# Mutating a minibinder against an archaeal alkyl sulfatase C-terminal domain protein

The target is an alkyl sulfatase C-terminal domain-containing protein from a Euryarchaeota archaeon.

Target sequence: MEIGEELRRTIEKFVGEVNNNERVQKLIRKWSSVVNIWGRDIDEGYILEVQNGKVISVRKAASKDDATVKVIGDTATLIRMFNGKEKIAHLYLDGVIETYGSERDQIVLDAIARLLWS

Starting binder sequence: GYYEKLLKLVEEWEKEAYKSPEAPIILLFLLLDKIEIGVALKDDKLIEDTLNSANEFKNGIISTIDADEAIEILNMIIEKAQ

In silico complex, binder last:
């Protein structure tokens, strides 16, 4: 399986978990954002469109700049992170991933991860 | 080290979190981080200040709709401080 396809499947699984987890849904019910999850080693990524807590669209990103809010890293790292095997804050502090755009949105993403995988 | 960097991030995130509707639960997670940091760094003042903040939060949030989730996180904060 190509690593880009594995990233896509990982993100779609994550989206399903977000949309179906009652604790996450209570937390983010008023949260709307557009987030680019970008694998810099393969120049591929996916845009999550969130409206009022629901991820309503997952589409292939046109570029790393296709959304103002970005999480950028090597694809293998992103796969582990969105499977709950790595902590977002840890990766960011060590410079393994880069995060851009709304700080509120980065904080919400971290809180989602805590509710899913705590 | 890692925990000093994490504390700076947590303090920055606390300032930002007050601007969002998600603030109550997010702020409790950040207090949990501060307890973990305080234990790791053996910083008794950070632990004490964090417990005081959690207690003030408990008194203010107990009448809100997310009380069950908040109480669970508050219990985790108290447990990790011991």

All structures and binding effects described here are computed, not measured.

## E16L and S20P

Together, E16L and S20P are predicted to leave binding about the same. Binder L16 keeps the glutamate's contacts with target E103 and I107 without placing a negative charge beside E103, while P20 loses the serine's contact with target R104. A gain and a loss may be cancelling. The starting design remains the reference.

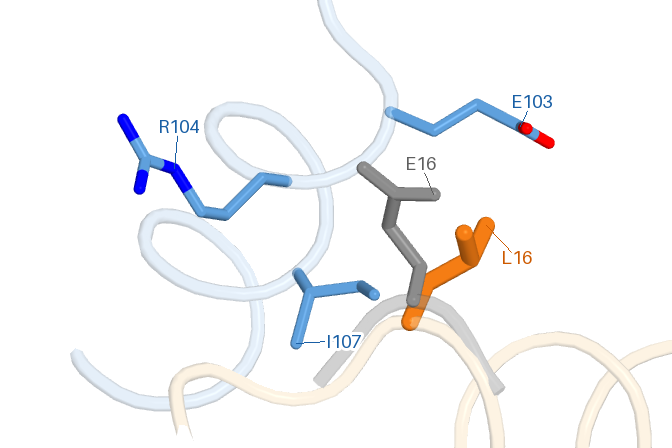
E16L with target E103, R104 and I107, showing the old side chain in gray, the new one in orange and target residues in blue. In every panel, a dashed line is a polar contact in that particular model; a bond that most other predictions lack is treated as absent in the text.

## F29L and E69Q

Relative to the reference, F29L with E69Q gives a better predicted binder. On binder helix 2, F29 lies against target R114 and L115, whereas the smaller leucine settles against A111 and L115. On helix 4, Q69 trades a salt bridge with target R23 for a hydrogen bond to its backbone. Either mutation could be responsible, and both enter the new reference.

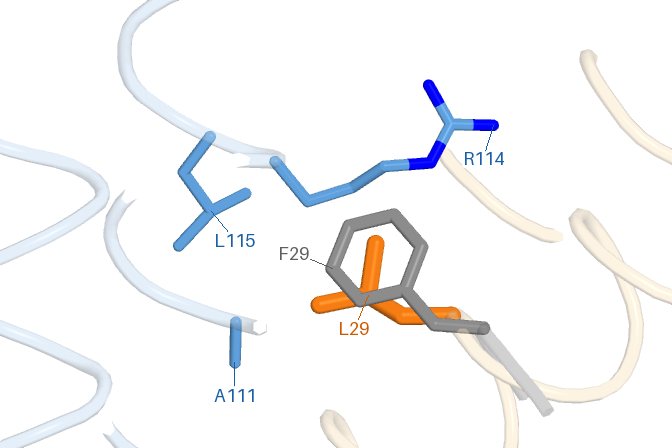
F29L beside target A111, R114 and L115.

## L6Y

The computed effect of L6Y on binding is essentially null. The tyrosine, on binder helix 1, keeps the contact with target L93 and also reaches A89. The extra reach apparently buys little, and the reference keeps leucine.

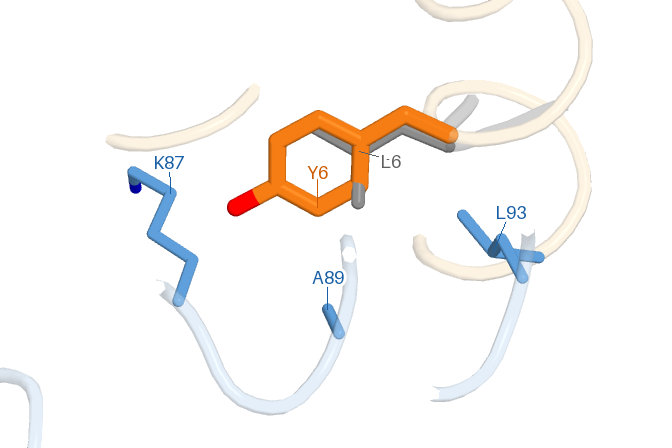
L6Y with target K87, A89 and L93.

## E12K, S20M and E72Q

E12K, S20M and E72Q together improve predicted binding. Binder K12 turns a like-charge pairing with target E103 into a salt bridge. In the loop, M20 extends past target R104 to the hydrophobic I107, and binder Q72 replaces a salt bridge to target R23 with a hydrogen bond. Better charge matching and more nonpolar contact are both plausible causes, though this mutant cannot separate them. All three mutations are carried forward.

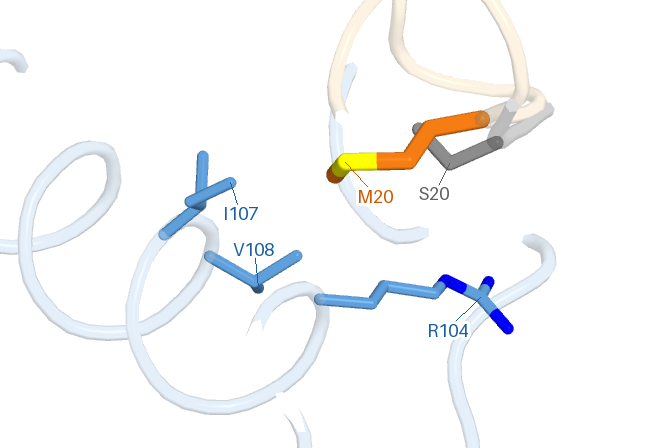
S20M with target R104, I107 and V108.

## P21E and Q72A

Compared with the reference, P21E with Q72A makes an equivalent binder in the model. Binder E21 forms a salt bridge with target K30 but loses the proline's contact with R104, and A72 gives up the hydrogen bond to target R23. These changes may offset each other, or each may matter little. Neither is kept.

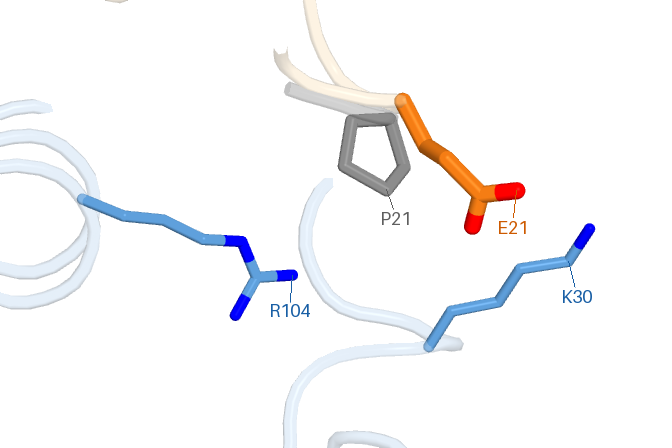
P21E with target K30 and R104.

## L6H, L29A and I65L

The predicted effect of L6H, L29A and I65L is strongly unfavorable. Binder H6 gains a hydrogen bond to target H90, but puts a polar ring against L93. Binder A29 only grazes target R114 and no longer reaches A111, while L65 loses the isoleucine's contact with target R29. Stripping back the side chain at binder position 29 is a likely cost, though it is not isolated here. The reference stands.

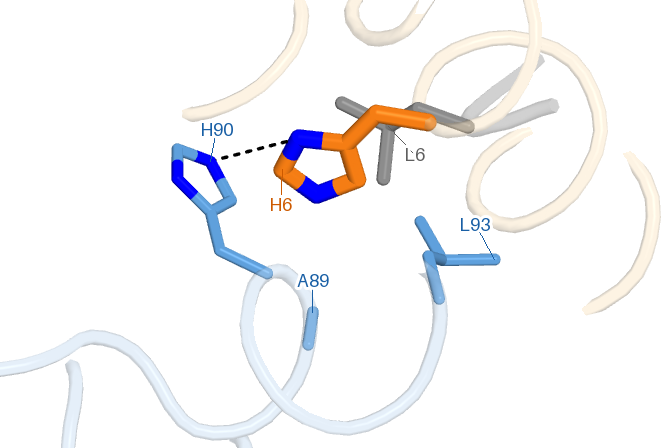
L6H with target A89, H90 and L93.

## E22N

E22N has no appreciable effect on predicted binding. This binder loop position still touches target L27 but loses V108 and the salt bridge to R104. Binder E16 pairs with that arginine instead, which may explain the tolerance. The reference retains E22.

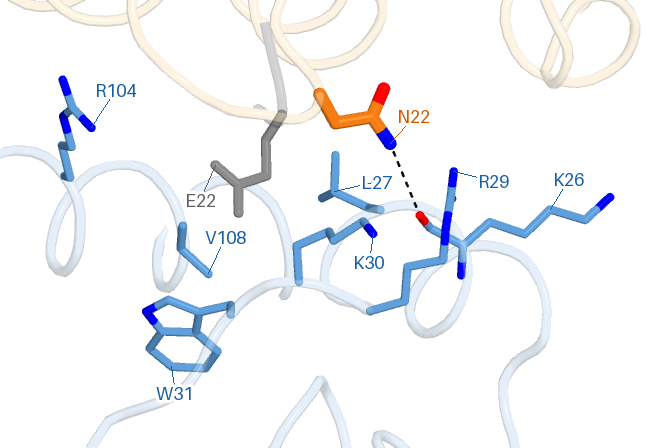
E22N with target K26, L27, R29, K30, W31, R104 and V108.

## I26Y

I26Y makes the design a better predicted binder than the reference. On binder helix 2, the isoleucine touches target I107 and A111, and the tyrosine extends that footprint to L27 and V108. The larger ring probably covers this hydrophobic patch more completely. Nearby, target R104 switches its salt bridge from binder E22 to E16 and gains a hydrogen bond with the backbone of binder K19. This mutant becomes the reference.

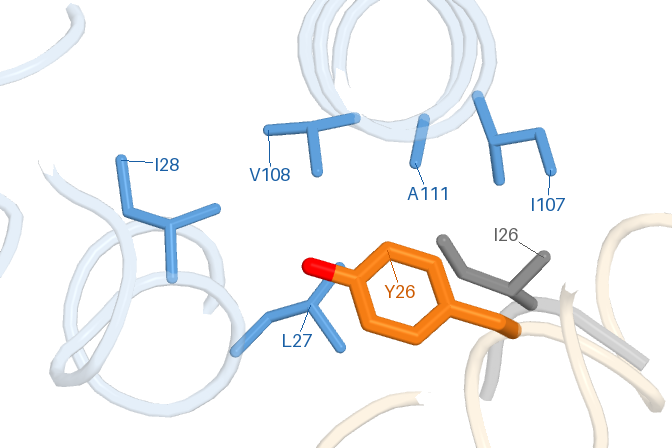
I26Y with target L27, I28, I107, V108 and A111.

## L9F and Q69M

The computed effect of L9F with Q69M is unfavorable. Binder F9 spreads from target L93 to A89 and Y92, while binder Y2 and K5 lose touch with that leucine. Binder M69 exchanges the hydrogen bond to the backbone of target R23 for packing against R23 and L115. The bulkier ring may disturb how helix 1 sits, but this pair alone cannot assign the loss. Both mutations are dropped.

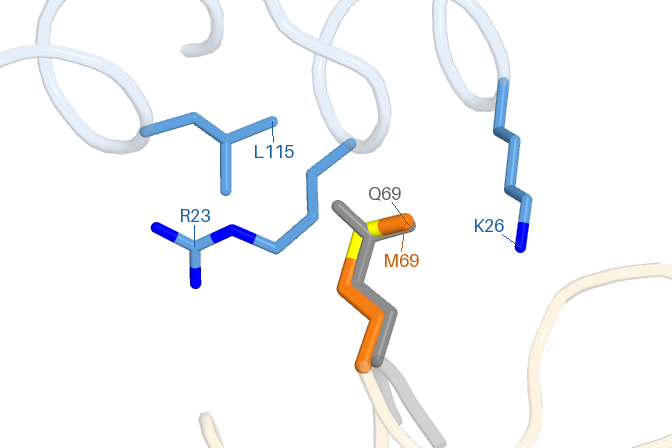
Q69M with target R23, K26 and L115.

## L29K

L29K is predicted to weaken binding greatly. The binder's leucine rests against target A111 and L115. Lysine leaves both, hydrogen bonding instead to target S118 and the backbone of R114, and the binder shifts on the target. A charged side chain seems poorly suited to this nonpolar spot, even with new hydrogen bonds. The reference keeps L29.

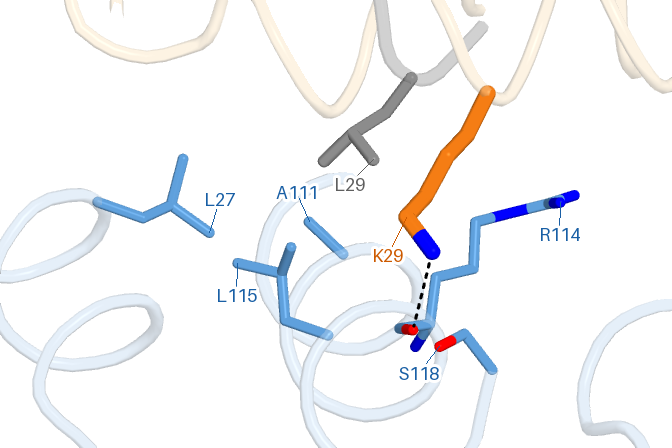
L29K with target L27, A111, R114, L115 and S118.

## M76Q

Relative to the reference, M76Q gives an equivalent predicted binder. Neither side chain at this position on binder helix 4 makes a lasting contact with the target, which fits the outcome. The mutation is not carried forward.

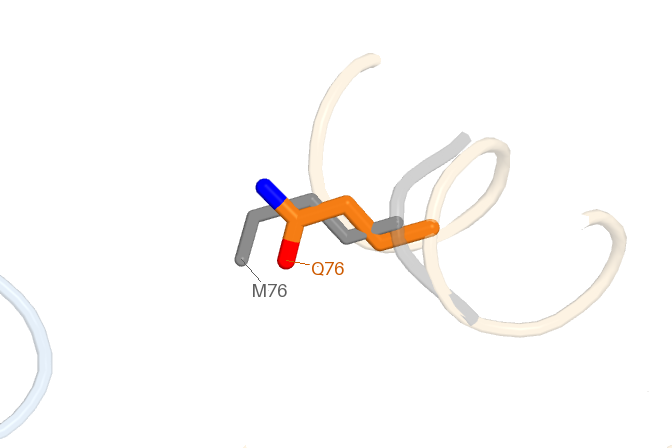
M76Q, with no target residue near enough to draw.

## E16N and M20Y

The modelled effect of E16N with M20Y on binding is strongly unfavorable. Binder N16 hydrogen bonds to target E103 but loses I107 and the salt bridge to R104. Binder Y20 still touches target R104 but also loses I107, and the binder K19 backbone releases R104. Loosening the hold around target R104 and I107 probably explains the drop, although each mutation's share is unknown. The reference is unchanged.

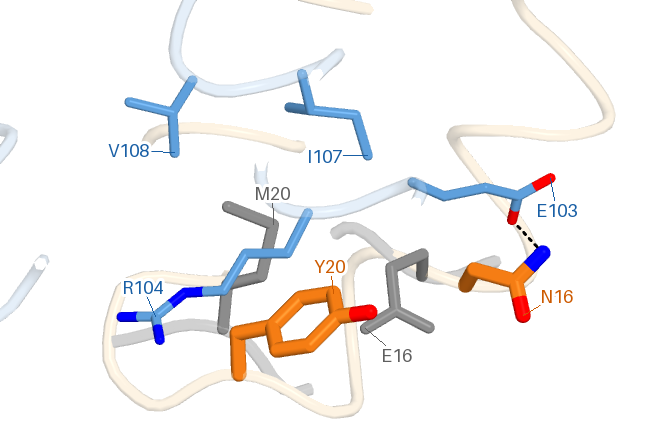
E16N and M20Y with target E103, R104, I107 and V108.

## Y2W, Y26L and E36K

Y2W, Y26L and E36K make a far poorer predicted binder than the reference. Binder W2 keeps target H90 and L93 and adds a hydrogen bond to D94. However, binder L26 no longer reaches target V108 or A111, and K36 gives up a salt bridge with target R114 to sit near the like-charged K87. Reduced hydrophobic coverage and charge repulsion could both contribute. None of the three is kept.

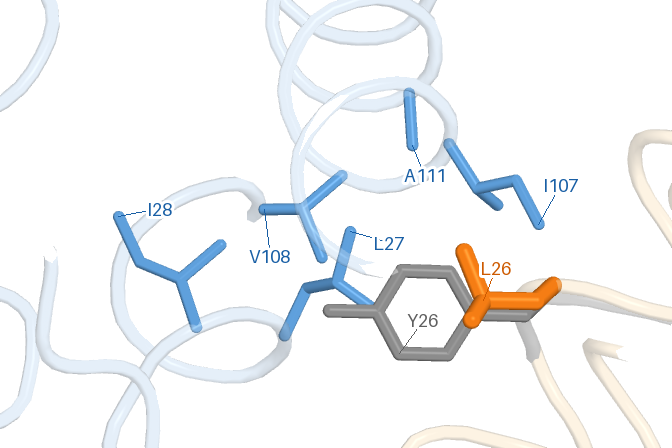
Y26L with target L27, I28, I107, V108 and A111.

## Y2F, D66N and M76Q

The predicted effect of Y2F, D66N and M76Q is close to null. Binder F2 preserves the contacts with target H90 and L93 and also touches D94, suggesting that the hydroxyl is dispensable. Binder N66 loses a salt bridge with target R29 and only brushes K26, while Q76 just grazes target S118. The reference stays as it is.

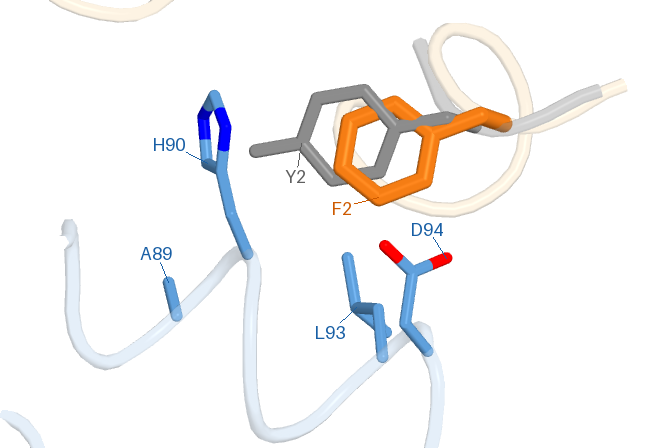
Y2F with target A89, H90, L93 and D94.

## K5L

K5L leaves computed binding about the same. Both side chains lean on target L93 from binder helix 1, so the aliphatic stem of lysine presumably does what leucine would. The reference retains K5.

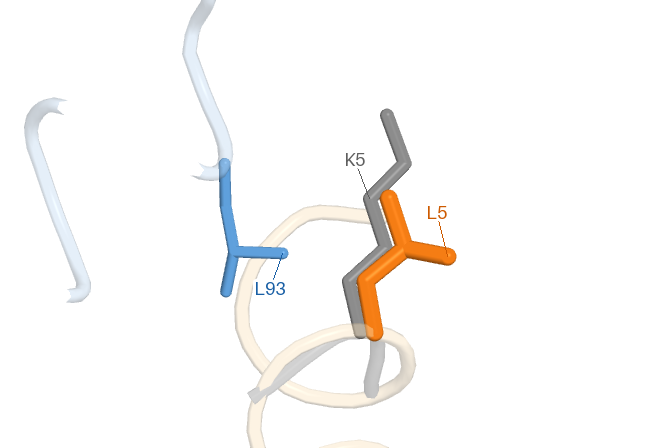
K5L beside target L93.

## I65P, Q69M and I77V

Against the reference, I65P, Q69M and I77V give an equivalent predicted binder, and none is kept. Binder positions 65 and 77 have no persistent target contact before or after. Binder M69 again trades its hydrogen bond for packing against target R23 and L115. Its tolerance here points to L9F as the likelier liability in the earlier pair.

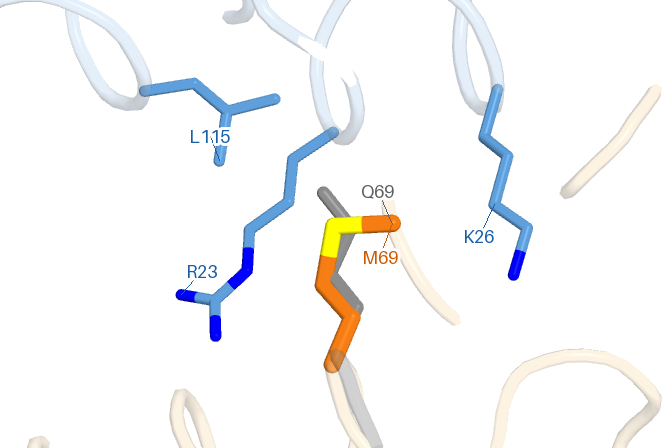
Q69M beside target R23, K26 and L115.

## The final design and what the target favors

The best design is the reference established by I26Y. It carries E12K, S20M, I26Y, F29L, E69Q and E72Q, and is predicted to bind far better than the starting design, with a confidently modelled interface.

Final binder sequence: GYYEKLLKLVEKWEKEAYKMPEAPIYLLLLLLDKIEIGVALKDDKLIEDTLNSANEFKNGIISTIDADQAIQILNMIIEKAQ

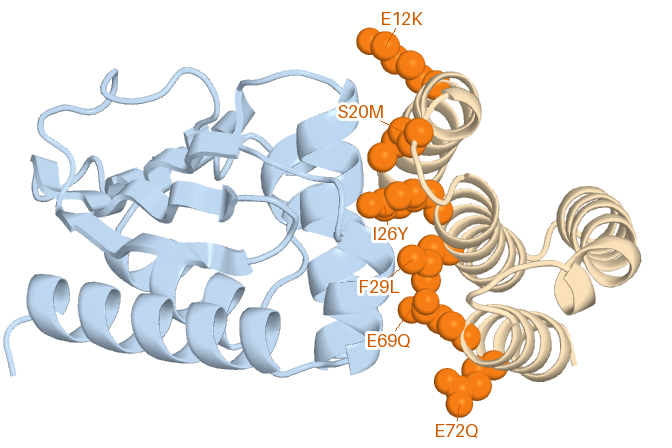
The whole final complex, with the target in pale blue, the binder in pale orange and side chains that differ from the start as orange spheres.

The predictions favor good coverage of the hydrophobic surface formed by target L27, I107, V108, A111 and L115. The clearest evidence is for tyrosine over isoleucine at binder position 26 and leucine over lysine at 29. Binder W13, M20 and I25 extend this coverage, though W13 and I25 are never varied. Around target L93, the model favors keeping the binder's leucines at 6 and 9, and tolerates other residues able to pack there: phenylalanine at 2, leucine at 5 and tyrosine at 6.

Around that core, the favored design matches the target's charges. Binder K12 pairs with target E103, binder E16 with target R104, and binder D33 and E36 with target R114, while neutral glutamines at 69 and 72 hydrogen bond to target R23. None of these pairings is tested alone, and not every salt bridge matters: mutants adding one at binder position 21 or removing one at 22 or 66 fare about the same.

The predictions argue most directly against lysine at binder position 29. With less certainty, because the mutations come in groups, they also disfavor alanine at 29, leucine at 26, phenylalanine at 9, lysine at 36, and changes at 16 and 20 that together give up target I107.